A glutamate juts from a loop of the YbjN domain-containing protein from Vogesella, just past the end of a strand. The site around it is the target for a nanobody.

Target sequence: MKQHLLAALAGFALLAPLAQAADTLVDAGNPKALYELARGFGSAELGTSEKGNPKIKGRMEGMGYTIFFLQCENGKKCRDVQFSAGWEGYDINQAQINDWNRRKNYSKAYLDEVNDPILEMDVVMNPGISTAAFERAFNLWKLALKDFRKQVLKVED

Starting binder: QVQLQESGGGLVQPGGSLRLSCAASGSTYSINRMGWYRQAPGKQREQVATITKGGSTNYADSVKGRFTISRDNAKNTVYLQMNSLKPEDTAVYYCNARPSEGGQILGSSWGQGTQVTVSS

Computed backbone of the complex, before any changes:
């Protein structure tokens, strides 16, 4: 009687835990979930943009950045996000910006209306991506920030 | 959080003058660039003039020679002297401040605006 019960319970226990961890998705419709992931890379603050959409202000590697939420319906059901950082007080020209954009994947750079450099990276998230894929986006953003600071802004570590 | 208080708007006749003032308060970070933007009804907000702490200025072509931006760094206050005003200058004028740290832009703060109306 005891041996038959032990065999049945052991078989059931081995199948249940593996299925749930692999299928977790995140999307831009849940700003709090993305904010919690951002806190794994440095300090972060969840807020609202001037237009009423969610945004996340963060820091990583001693640099600040913002995550803007895109294609929202009245501040909700946002589809995608954009990482963004800007600098002032540097003498950056269009040739340096074009060189960056020709050499680098994933990000884009431009000069704003007062000729300050802006670095951005869009992440397509709708209808959902894995947590691991979004964490990879954070790592790509970190590398873009570090490379831009060193190669374009000419600031050494 | 940076708070901006504009003043000096009003109604003037064509060819007249106004002086706008904007004081920034509440910033824990240095504010390198301040400026004035304007928005006419049915139009997008456009840059009028900006100035840095070091005194570097930038003007929209439509106001060059007529408007002068200046700044008192000790008071974090920016001024816009508007001369030879035209009906086309009619708009709400907004003050803007861009706090920064270590050469990085931390955000952009806006005032509530002051109305300038140029009409005979």
């Amino acid at each position: 009687m005891k041996q038959h019960l032990l065999a049945a319970l052991a078989g059931f226990a081995l199948l249940a835990p593996l299925a749930q961890a692999a299928d977790t998705l995140v999307d831009a419709g849940n700003p709090k979930a993305l904010y919690e992931l951002a806190r794994g890379f440095g300090s972060a603050e969840l807020g609202t943009s001037e237009k009423g959409n969610p945004k996340i202000k963060g820091r990583m590697e001693g640099m600040g950045y913002t995550i803007f939420f895109l294609q929202c319906e009245n501040g909700k059901k946002c589809r995608d996000v954009q990482f963004s950082a800007g600098w002032e007080g540097y003498d950056i020209n269009q040739a340096q910006i074009n060189d960056w954009n020709r050499r680098k994947n994933y990000s884009k750079a431009y000069l704003d209306e007062v000729n300050d450099p802006i670095l951005e990276m869009d992440v397509v998230m709708n209808p959902g991506i894995s947590t691991a894929a979004f964490e990879r986006a954070f790592n790509l953003w970190k590398l873009a920030l570090k490379d831009f600071r060193k190669q374009v802004l000419k600031v050494e570590d | 959080q940076v708070q901006l208080q504009e003043s000096g708007g009003g109604l003037v006749q064509p060819g007249g003058s106004l002086r706008l003032s904007c004081a920034a308060s509440g910033s824990t970070y240095s504010i390198n660039r301040m400026g004035w933007y304007r928005q006419a009804p049915g139009k997008q907000r456009e840059q009028v003039a900006t100035i840095t702490k070091g005194g570097s200025t930038n003007y929209a072509d439509s106001v060059k020679g007529r408007f002068t931006i200046s700044r008192d760094n000790a008071k974090n206050t920016v001024y816009l002297q508007m001369n030879s005003l035209k009906p086309e200058d009619t708009a709400v004028y907004y003050c803007n401040a861009r706090p920064s740290e270590g050469g990085q832009i931390l955000g952009s703060s806006w005032g509530q605006g002051t109305q300038v109306t140029v009409s005979s």

Every structure and outcome here is computed, and none has been confirmed by experiment. Numbering runs sequentially along each chain and follows no antibody scheme.

That glutamate is target Glu88, and the binder's CDR3 loop lies alongside it. Each mutant changes the binder and is compared with the template, the best design so far, which stays in place unless a mutant improves on it.

What does p.Gly103Tyr do in CDR3?

Prediction: A large loss. The glycine's backbone hydrogen-bonds to that of target Glu88, whereas the tyrosine mutant cannot be placed reliably. A bulky ring may be hard to fit where the backbones meet.

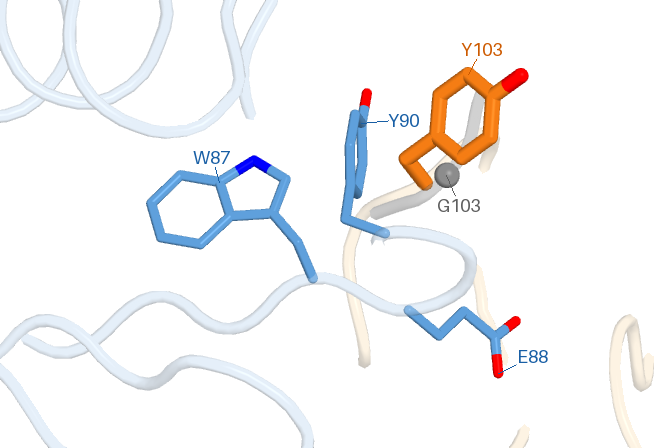
Mutation p.Gly103Tyr, with the old residue gray, the new side chain orange, and target Trp87, Glu88 and Tyr90 blue. These views use one predicted model apiece and draw its polar contacts as dashes; some don't hold up in repeat predictions, and the text doesn't count them.

How does p.Ile105Lys fare, further along CDR3?

Prediction: A loss. Isoleucine pairs its backbone with target Gly86 and rests against target Gly86, Trp87, Glu88 and Asp116. Lysine keeps all but the Glu88 contact and forms salt bridges with target Asp112 and Asp116. Although contacts also appear elsewhere, binder Arg98 loses its bridge to Asp112, suggesting that the positive charges compete.

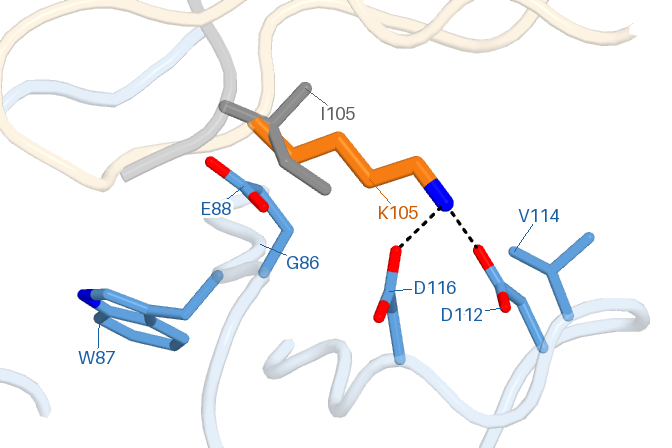
Mutation p.Ile105Lys with target Gly86, Trp87, Asp112 and Asp116.

What about a neutral amide there, p.Ile105Asn?

Prediction: The loss is large. No dependable binding arrangement emerges, perhaps because a short polar side chain cannot replace isoleucine's nonpolar packing.

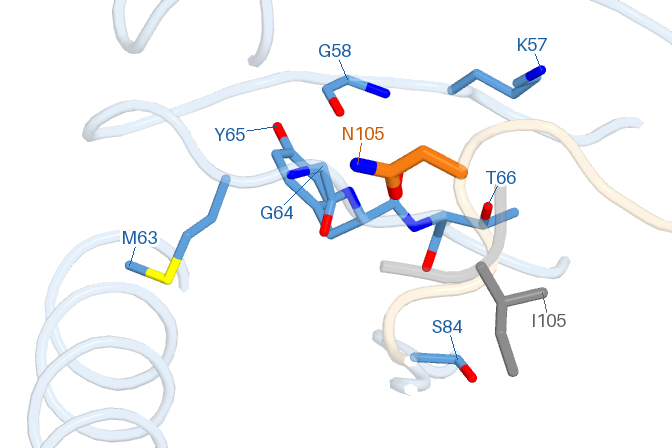
Mutant p.Ile105Asn laid onto the template's pose, with target Lys57, Met63 and Gly64.

How does the isomer compare, in p.Ile105Leu?

Prediction: It brings a loss. Leucine keeps the same partners, while binder Gln1 gains contact with target Glu50 and binder Arg33 bridges to target Glu88. These contacts do not explain the decline.

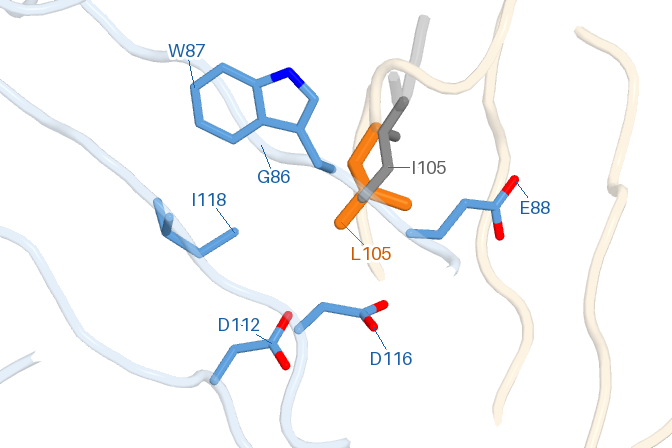
Mutation p.Ile105Leu amid target Gly86, Trp87, Glu88 and Asp116.

What follows from p.Lys53Ser in CDR2?

Prediction: Essentially no change. Neither residue stays in touch with the target, which probably explains the indifference.

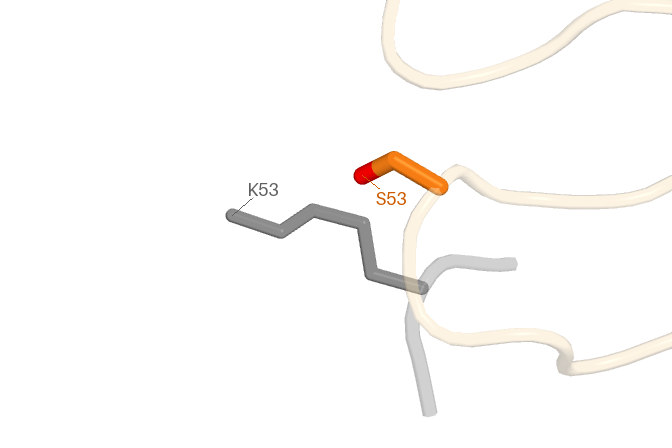
Mutation p.Lys53Ser, with no target residue near enough to draw.

What happens with p.Arg33Asn in CDR1?

Prediction: A loss results. Arginine leans on target Val114, and with asparagine the binder's placement becomes uncertain. Both reach and positive charge may matter beside this acidic patch.

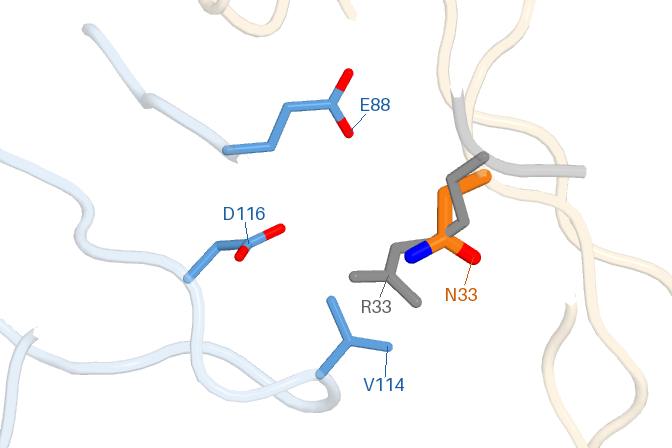
Mutation p.Arg33Asn near target Glu88, Val114 and Asp116.

How is p.Arg98Tyr received in CDR3?

Prediction: With a large loss. Arginine forms salt bridges with target Asp112 and Asp116. Tyrosine has no charge to offer them, a likely reason that no convincing complex forms.

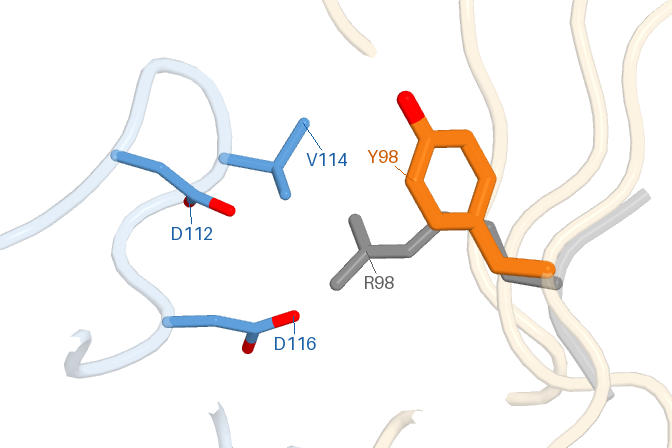
Mutation p.Arg98Tyr with target Asp112, Val114 and Asp116.

And p.Arg98Lys, at the same position?

Prediction: A loss. Lysine still bridges both target aspartates, so charge alone seems insufficient. Arginine's broad, flat guanidinium group may span the pair with better geometry.

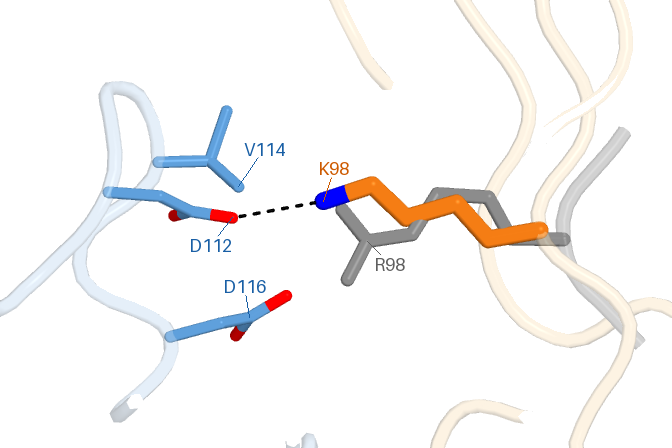
Mutation p.Arg98Lys beside target Asp112, Val114 and Asp116.

What does p.Gly103Asn bring?

Prediction: This mutant shows a loss. Glycine's backbone bond to target Glu88 gives way to an uncertain arrangement, leaving no trustworthy new contacts to explain why.

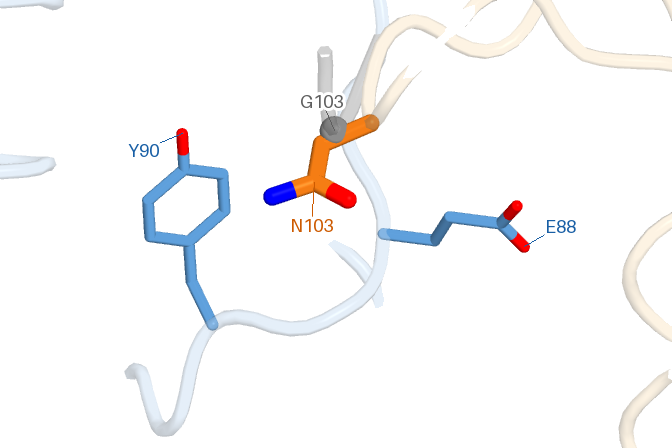
Mutation p.Gly103Asn near target Glu88 and Tyr90.

How does p.Gln104Phe affect CDR3?

Prediction: It causes a loss. Glutamine lies against target Met63, Gly64 and Trp87 and hydrogen-bonds to the Gly64 backbone. Phenylalanine's ring cannot make that bond, which may be why the mutant has no clear placement.

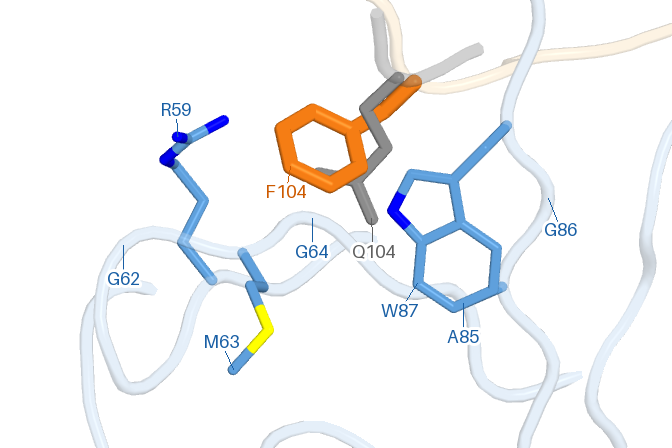
Mutation p.Gln104Phe with target Met63, Gly64 and Trp87.

What of p.Leu106Phe, in the same loop?

Prediction: Neither gain nor loss. Leucine only grazes target Lys57, whereas phenylalanine settles against target Gly64. Extra packing elsewhere, on target Glu50, Val114 and Asp116, brings no net benefit, and leucine stays.

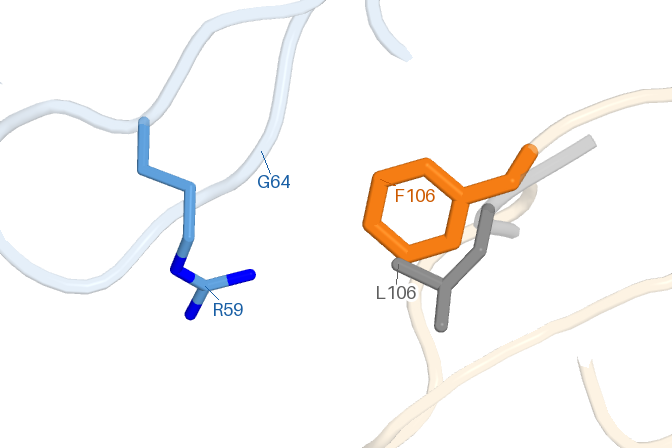
Mutation p.Leu106Phe beside target Arg59 and Gly64.

Where does p.Ser100Leu, also in CDR3, lead?

Prediction: To a large loss. Serine hydrogen-bonds to target Glu88, and with leucine the complex is poorly defined. A larger, greasy group plausibly makes a bad neighbour for the carboxylate.

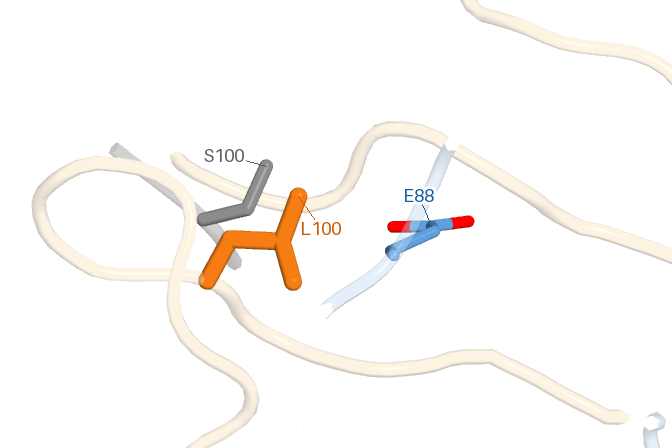
Mutation p.Ser100Leu next to target Glu88.

What is the effect of p.Ile105Val?

Prediction: A large loss follows. Valine keeps isoleucine's branching but is a carbon shorter, and the binder no longer docks convincingly. Packing around target Gly86 and Trp87 may need that reach.

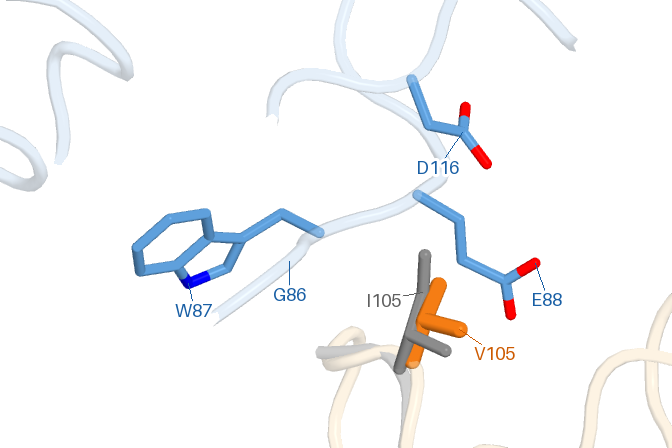
Mutation p.Ile105Val with target Gly86, Trp87, Glu88 and Asp116.

How does p.Asn32Thr play out in CDR1?

Prediction: As a loss. Asparagine touches and hydrogen-bonds to target Glu88, while the mutant's position is in doubt. Threonine is polar too, but its hydroxyl may fall short of the glutamate.

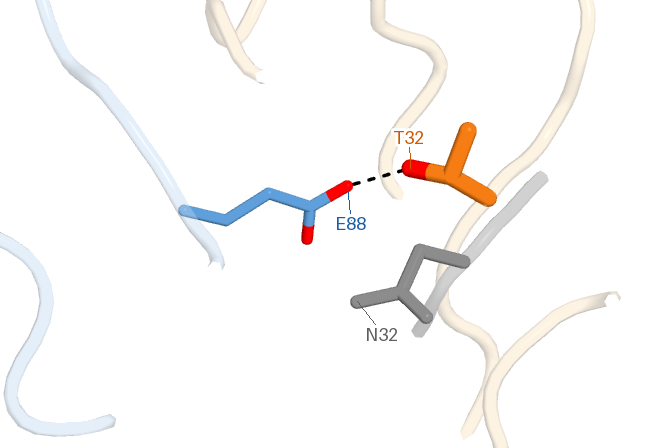
Mutation p.Asn32Thr beside target Glu88.

What happens with p.Gly103Asp?

Prediction: A gain. Aspartate preserves the backbone bond to target Glu88 and adds a hydrogen bond and packing with target Tyr90. Binder Trp110 also engages target Glu113, and binder Arg98 meets target Val114. Since the similarly sized asparagine loses, the carboxylate probably matters, perhaps as an acceptor for the tyrosine hydroxyl. This mutant becomes the template.

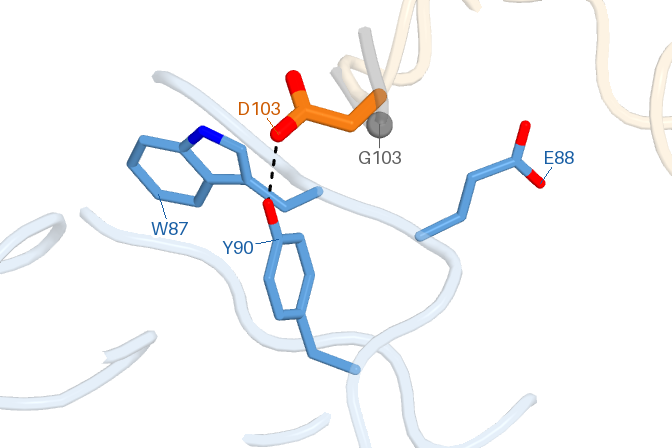
Mutation p.Gly103Asp with target Trp87, Glu88 and Tyr90.

How does p.Leu106Asp fare on this template?

Prediction: It yields a gain. Where leucine merely brushes target Lys57, aspartate forms a salt bridge, and binder Ser100 now also presses against target Glu88. Binder Tyr29, Arg98 and Glu101 give up contacts with target Lys57, Val114 and Arg59, respectively, but the new charge pair appears to outweigh them. The template now carries both aspartates.

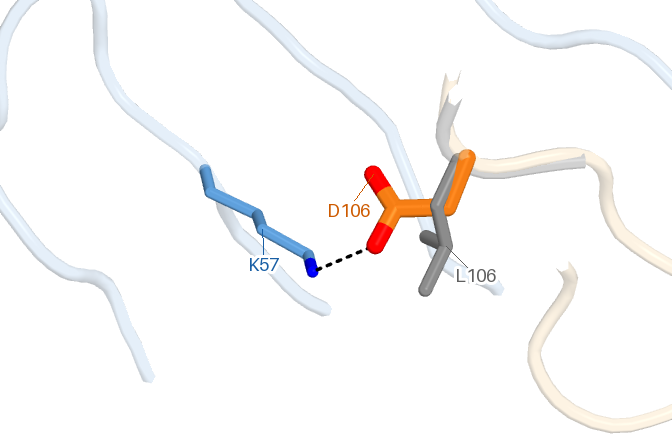
Mutation p.Leu106Asp next to target Lys57.

What does p.Ile105Leu do in this setting?

Prediction: Here the loss is large. Leucine retains isoleucine's contacts and adds one with target Asp116, while binder Ser100 loses its packing against target Glu88. Such small shifts hardly explain the drop, though the side chain's exact shape may matter. Isoleucine stays.

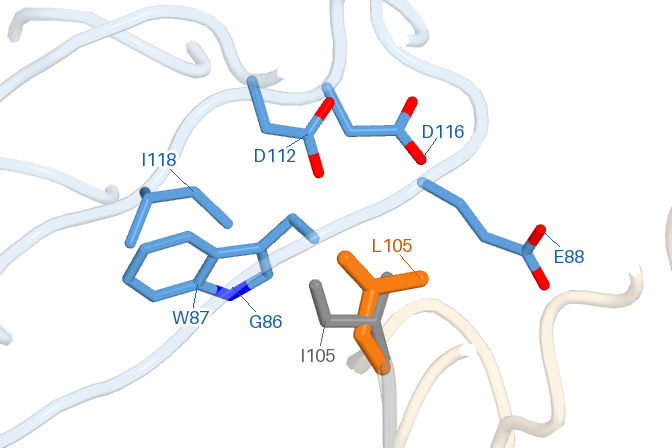
Mutation p.Ile105Leu among target Gly86, Trp87, Glu88 and Asp116.

What comes of p.Asn96His, at the base of CDR3?

Prediction: The result is a gain. Asparagine scarcely reaches target Val114, whereas histidine rests against it, its ring probably offering the nonpolar side chain a broader surface. The mutation is kept.

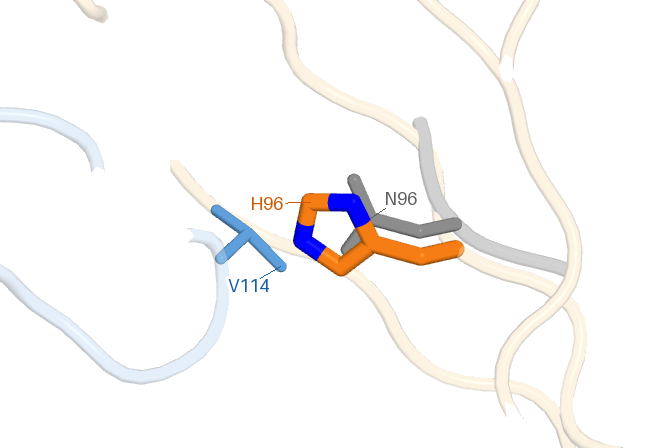
Mutation p.Asn96His beside target Val114.

The best design overall is p.Asn96His/p.Gly103Asp/p.Leu106Asp, a large predicted gain over the start, with a confidently modelled interface.

Final binder: QVQLQESGGGLVQPGGSLRLSCAASGSTYSINRMGWYRQAPGKQREQVATITKGGSTNYADSVKGRFTISRDNAKNTVYLQMNSLKPEDTAVYYCHARPSEGDQIDGSSWGQGTQVTVSS

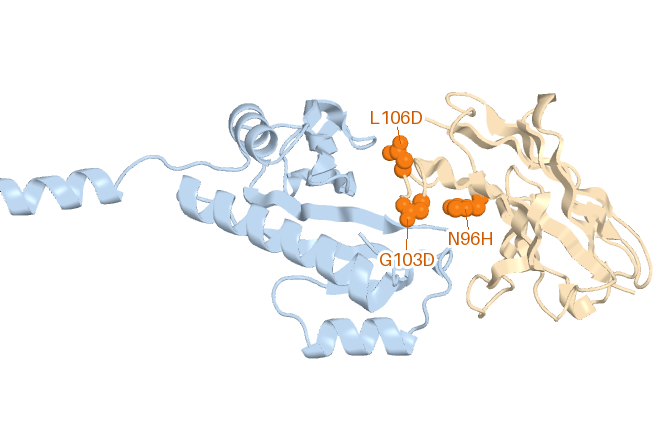
The whole final complex, with the target pale blue, the binder pale orange and the side chains of p.Asn96His/p.Gly103Asp/p.Leu106Asp as orange spheres.

The predictions favor a binder whose CDR3 pairs backbone to backbone with target Gly86 and Glu88, through binder positions 105 and 103. Isoleucine is preferred at 105 over every alternative tried. Around this core, binder Asn32 and Ser100 supply hydrogen bonds to target Glu88, and binder Gln104 reaches the backbone of target Gly64.

They also favor matching charges locally. Binder Arg98 bridges target Asp112 and Asp116, binder Arg33 ends up bridging target Glu88 and Asp116, and binder Asp106 answers target Lys57. Aspartate at binder position 103 suits target Tyr90, and histidine at binder position 96 suits target Val114.

In the binder, the predictions argue against tyrosine or asparagine at 103, hydrophobic replacements for the hydrogen-bonding side chains at 100 and 104, and giving up either arginine. Even conservative swaps, such as lysine at 98 or leucine or valine at 105, come at a predicted cost.